# Designing a minibinder against serine protease inhibitor Kazal-type 1

This site poses a problem of mixed chemistry: prolines, a leucine and a tyrosine lie among charged side chains and exposed backbone. A binder has to cover the nonpolar surface without leaving polar groups buried and unpaired. The target is mammalian serine protease inhibitor Kazal-type 1, and the binder is a helical protein of 92 residues.

Target sequence: MSSYLQGCRGYTVVLNSQFPETSEYRTPNCNQYKLPGCPRDLSPVCGSDMATYPNECTLCMKIREDGHDIKIIRSGPC

Starting binder: SKKALAKALIPLIFSKKDEDIKKARDLLKEMKKNGFDIDDVDELADALIDGSEDEKIKAKIKILKIIIKNVDDEDLKNNAKFLLKIFKSWLN

All structures and binding outcomes here come from computational prediction, not measurement. Mutations are always in the binder, and each trial is compared with the incumbent, the best design so far.

## Trial 1: Phe14Ile + Lys16Tyr + Phe82Asp

Phe14 rests against target Leu42, Pro44, Thr52 and Pro54, and Lys16 hydrogen-bonds to the backbone of target Leu42. Phe82 meets target Tyr53, Lys62 and Glu65.

Carrying these mutations, the binder is predicted to attach far less firmly. No reliable binding mode emerges. Losing two aromatic rings while putting a carboxylate near target Glu65 is a plausible cause.

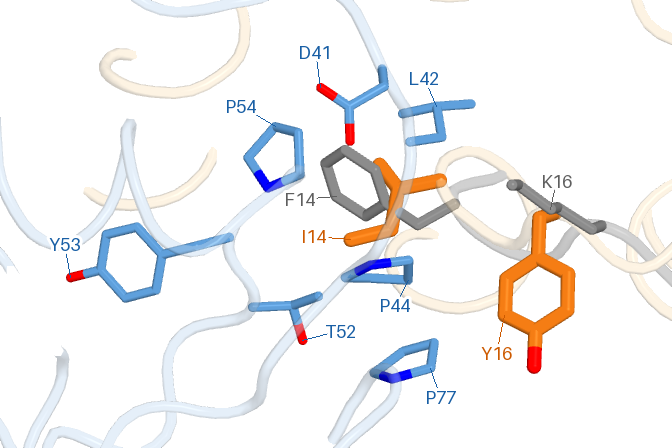
Phe14Ile and Lys16Tyr near target Leu42, Pro44, Thr52 and Pro54, with old side chains gray, new ones orange and target residues blue. These views use one predicted model apiece and draw its polar contacts as dashes; the discussion ignores those that don't recur across predictions.

## Trial 2: Phe14Gln + Glu53Tyr + Phe82Arg

The same two phenylalanines change, along with Glu53, which grazes target Arg40.

Predicted recognition of the target is much poorer, and the placement is uncertain. Both rings give way to polar side chains, which probably cover nonpolar surface badly.

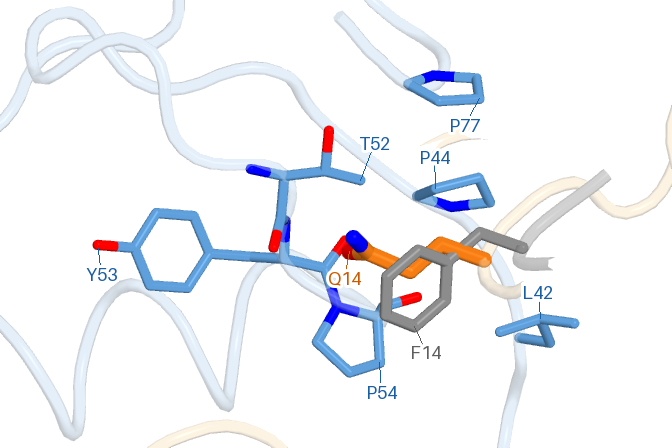
Phe14Gln laid onto the earlier pose, near target Leu42, Pro44, Thr52 and Pro54.

## Trial 3: Asp54Glu + Asn79Asp + Lys85His

Asp54 and Lys85 form salt bridges with target Arg40 and Glu65, respectively. Asn79 brushes target Ala51 and Thr52.

The computed affinity trails the incumbent's by a wide margin, with no dependable complex. Histidine is short and mostly neutral, so it may fail to pair with target Glu65, though the other mutations could contribute.

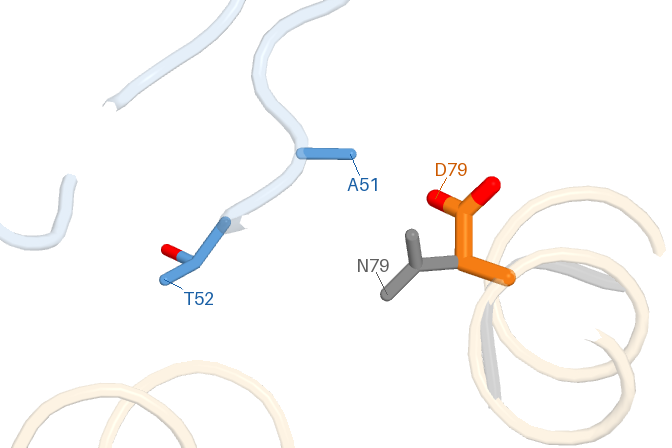
Asn79Asp laid onto the earlier pose, beside target Ala51 and Thr52.

## Trial 4: Phe82Gly + Ile86Thr

Phe82 covers target Tyr53, Lys62 and Glu65, while Ile86 lies against Thr58 and Met61 of the target helix.

Incorporating this pair is expected to reduce affinity. The binder finds no convincing position. Both replacements remove nonpolar surface, and glycine may also loosen the binder's fifth helix.

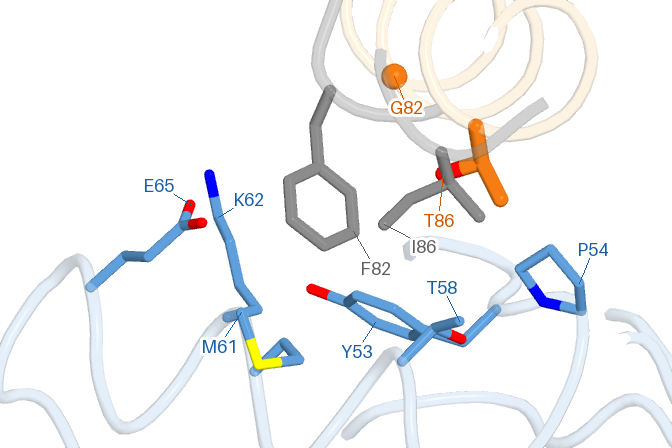
Phe82Gly and Ile86Thr facing target Tyr53, Thr58, Met61, Lys62 and Glu65.

## Trial 5: Phe82Asp + Trp90Ile

Phe82 changes alongside Trp90, which contacts target Pro39, Arg40 and Pro54 and makes a backbone hydrogen bond with that arginine.

The model expects binding to fall sharply and cannot place the binder reliably. Two large rings on one helix disappear together, likely removing too much contact area.

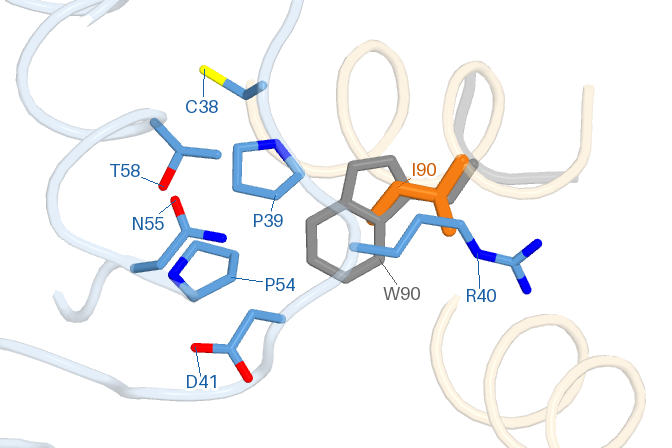
Trp90Ile laid onto the earlier pose, near target Pro39, Arg40 and Pro54.

## Trial 6: Ile10Thr + Asp54Asn

Ile10 only skims target Thr52, whereas Asp54 has its salt bridge to target Arg40.

These mutations render the binder about as sticky as before in the prediction, so the incumbent stays. Neither new residue keeps a steady contact. Binder Ser89 gains a backbone hydrogen bond with target Arg40, while binder Phe14, Phe87 and Trp90 each lose a proline contact. The salt bridge appears dispensable.

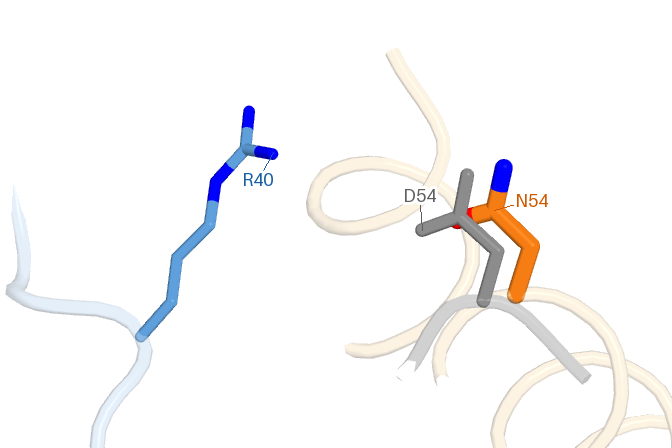
Asp54Asn beside target Arg40.

## Trial 7: Ile57Thr + Ile86Gly

Ile57 is just within reach of target Arg40, and Ile86 sits against target Thr58 and Met61.

With this pair, the binder is predicted to hold on far less firmly. Its orientation is unresolved. As in trial 4, shrinking position 86 probably leaves the target helix poorly covered.

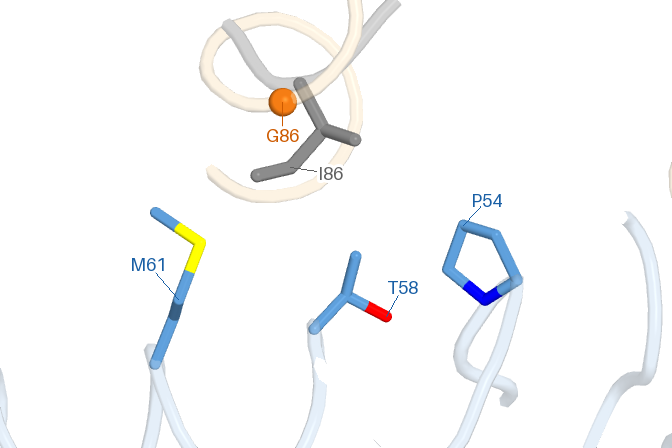
Ile86Gly laid onto the earlier pose, near target Pro54, Thr58 and Met61.

## Trial 8: Pro11Tyr + Leu91Gln

Pro11 makes glancing contact with Pro77 and Cys78 at the target's C-terminus. Leu91 has no steady partner on the target.

In this variant, predicted recognition is better, and it becomes the incumbent. Tyr11 lies against target Pro77 and Cys78, while Gln91 grazes target Arg40. Aromatic rings stack well on proline, which may explain the gain, although neither mutation is tested alone.

Elsewhere, binder Asn79 gains a hydrogen bond to the backbone of target Thr52, and binder Ile86 reaches target Pro54. Binder Phe87 shifts from target Pro54 to Leu42. The Asp54 salt bridge goes, as does the contact of binder Trp90 with target Pro39.

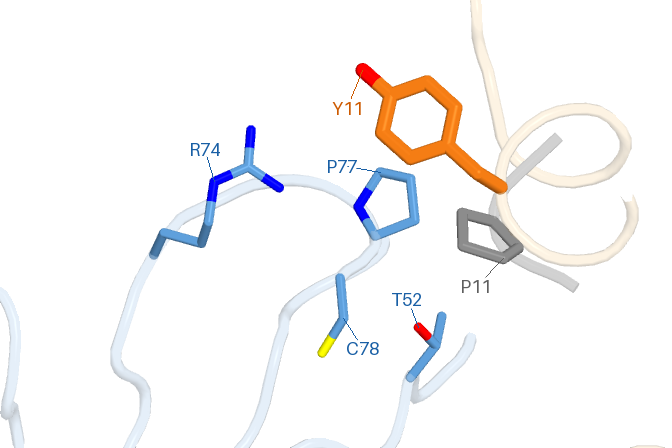
Pro11Tyr near target Thr52, Arg74, Pro77 and Cys78.

## Trial 9: Phe14Tyr + Gln91Lys

Phe14 now touches target Leu42, Pro44, Thr52, Pro54 and Pro77. Gln91 lies at the fringe of target Arg40.

The modelled affinity falls far short of the incumbent's, and no trustworthy arrangement appears. The added hydroxyl may not fit this largely nonpolar patch, or the lysine may repel target Arg40.

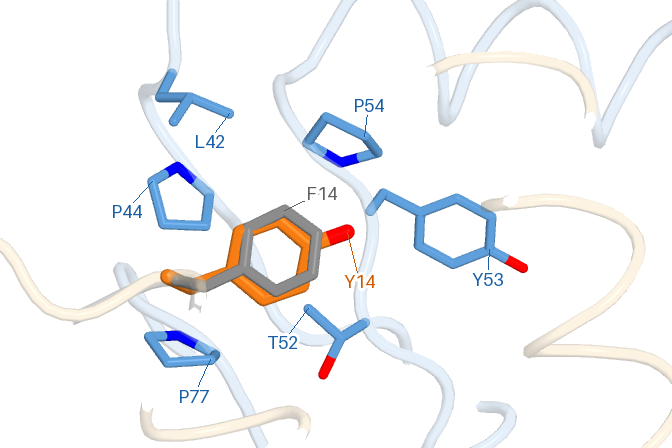
Phe14Tyr laid onto the earlier pose, near target Leu42, Pro44, Thr52, Pro54 and Pro77.

## Trial 10: Leu9Ile + Phe14Met + Lys60Ile

Leu9 has no regular target contact, Phe14 occupies the patch just described, and Lys60 brushes target Leu42.

Incorporating these mutations is predicted to boost affinity, and all are carried forward. Met14 keeps the ring's partners, neither isoleucine steadily engages the target, and binder Phe87 loosens from target Leu42. Flexible methionine may mould to the patch, but the contacts alone do not explain the gain.

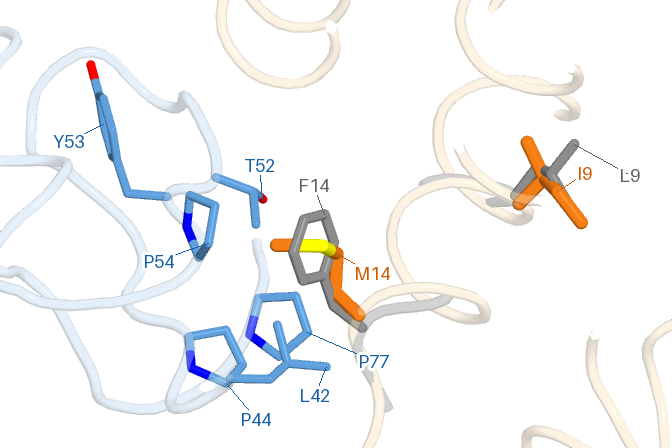
Phe14Met and Leu9Ile, shown with target Leu42, Pro44, Thr52, Pro54 and Pro77.

## Trial 11: Tyr11Met + Trp90Leu

Tyr11 covers target Pro77 and Cys78. Trp90 leans on target Arg40 and Pro54, keeping its backbone hydrogen bond with the arginine.

The model expects binding to drop steeply, leaving the complex ill defined. Both replacements are hydrophobic, which suggests that at least one position needs the breadth of a ring.

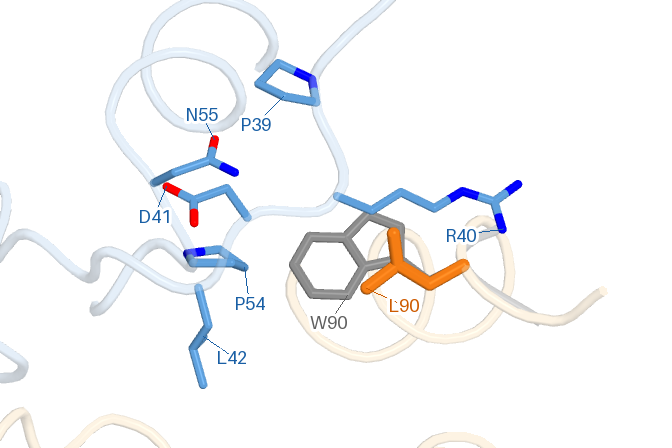
Trp90Leu laid onto the earlier pose, near target Arg40, Asp41, Leu42 and Pro54.

## Trial 12: Met14Leu + Asn79Lys

Met14 spans the patch from target Leu42 to Pro77. Asn79 touches target Ala51 and hydrogen-bonds to the backbone of target Thr52.

This pair makes the binder less sticky in the prediction. Leu14 retains only target Thr52, and Lys79 keeps target Ala51 but moves its hydrogen bond to the backbone of target Met50. Binder Phe87 replaces Ile86 on target Pro54, and binder Lys16 reaches target Pro44. Branched leucine seems unable to spread across the patch as methionine does.

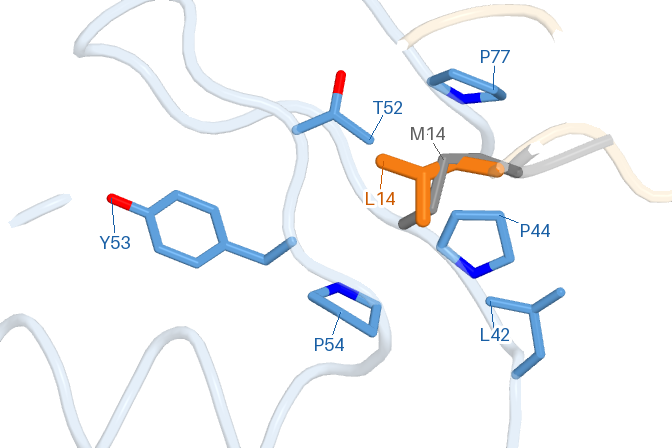
Met14Leu near target Leu42, Pro44, Thr52, Pro54 and Pro77.

## Trial 13: Tyr11Arg + Asn79Asp + Phe87Val

Tyr11 caps target Pro77 and Cys78, Asn79 engages target Ala51 and Thr52, and Phe87 lightly touches target Leu42 and Pro54.

Carrying these changes, the binder is expected to attach much more weakly, with no settled orientation. Arg11 may be repelled by nearby target Arg74. Aspartate, also present in trial 3, lacks the side-chain hydrogen-bond donor that Asn79 may be using.

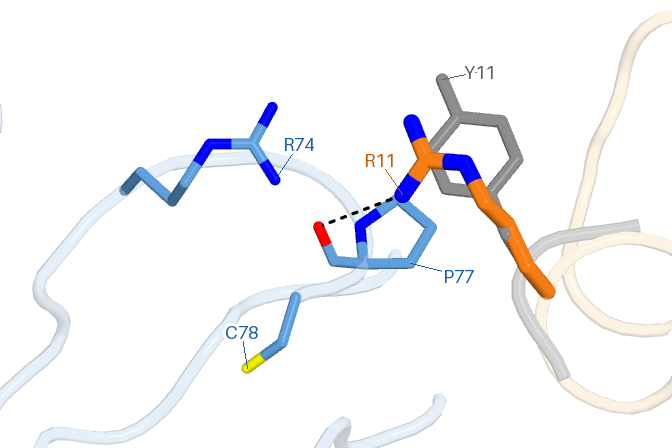
Tyr11Arg near target Arg74, Pro77 and Cys78.

## Trial 14: Lys16Glu + Phe82Ile

Lys16 now only grazes target Leu42, while Phe82 contacts target Tyr53, Thr58 and Lys62.

Predicted recognition is far poorer. Glu16 touches target Pro44, and Ile82 keeps target Tyr53 and Lys62 but misses Thr58. Binder Tyr11, Ile86 and Ser89 lose their links to target Cys78, Met61 and Arg40, respectively. The smaller side chain at 82 may unseat the interface, though the charge reversal could also matter.

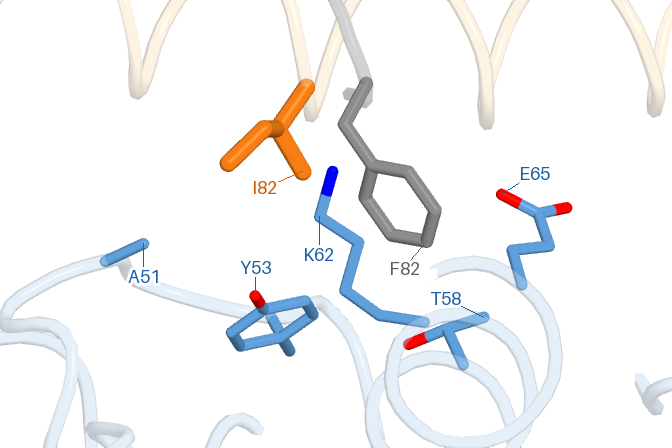
Phe82Ile near target Tyr53, Thr58 and Lys62.

## Trial 15: Leu27Met + Lys85Arg

Leu27 makes no lasting target contact, and Lys85 pairs with target Glu65.

The computed affinity exceeds the incumbent's, so both mutations are kept. Arg85 preserves the salt bridge, Met27 stays off the interface, and binder Lys16 settles against target Leu42. Arginine can offer a carboxylate two hydrogen bonds, a possible advantage, but an indirect effect of Met27 cannot be excluded.

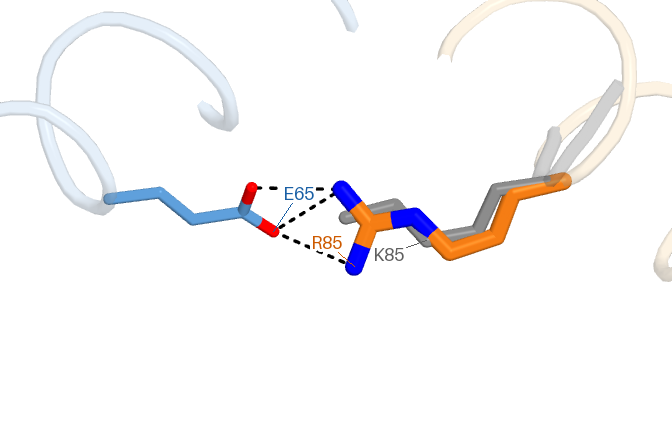
Lys85Arg beside target Glu65.

## Trial 16: Phe87Asp + Asn92Ser

Phe87 skims target Leu42 and Pro54. The terminal Asn92 makes a backbone hydrogen bond with target Arg40.

Incorporating this pair is predicted to reduce affinity greatly, and the docking becomes uncertain. Serine could presumably keep a backbone bond, so the likelier problem is a charge beside nonpolar surface at 87.

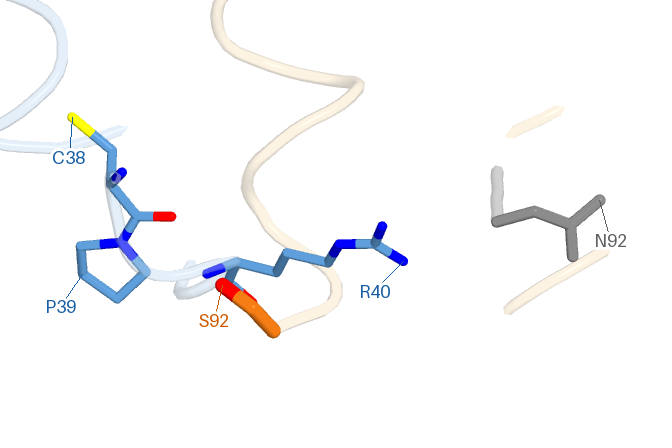
Asn92Ser laid onto the earlier pose, near target Cys38, Pro39 and Arg40.

## The final design

The best design comes from trial 15 and carries Leu9Ile + Pro11Tyr + Phe14Met + Leu27Met + Lys60Ile + Lys85Arg + Leu91Gln. Its predicted binding is far better than the starting design's, and its interface is modelled with confidence.

Final binder: SKKALAKAIIYLIMSKKDEDIKKARDMLKEMKKNGFDIDDVDELADALIDGSEDEKIKAIIKILKIIIKNVDDEDLKNNAKFLLRIFKSWQN

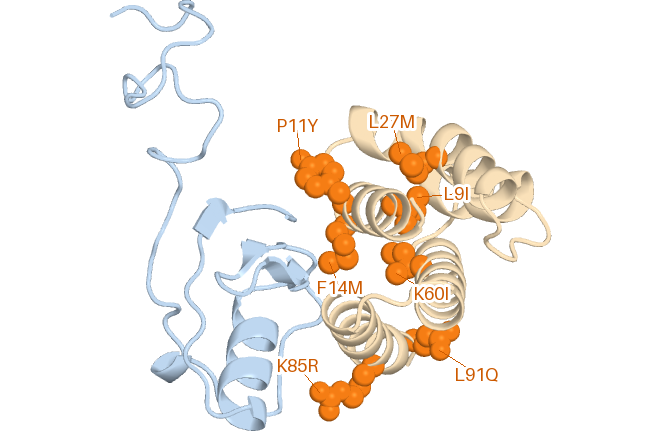
The final complex, with the target pale blue, the binder pale orange and side chains that differ from the start as orange spheres.

## What this target wants

Mutations always came in groups, so preferences at single positions are inferences. The predictions favor broad nonpolar coverage around target Pro54, supplied by binder Met14, Leu83, Ile86 and Trp90. They also favor aromatic rings at binder position 11, against target Pro77 and Cys78, and at 82, against target Tyr53, Thr58 and Lys62. Position 14 suits methionine or phenylalanine.

Among polar contacts, the predictions favor a positive residue at binder position 85, preferably arginine, opposite target Glu65. Binder Lys16 and Asn79 bond to the backbone of target Leu42 and Thr52, respectively. Binder Ser89, Trp90 and Asn92 hold target Arg40 through backbone hydrogen bonds, and a salt bridge there seems unnecessary.

The predictions argue against branched or polar side chains at binder position 14, aspartate at 79 or 87, shrinking 86, and giving up the rings at 11, 82, 87 or 90.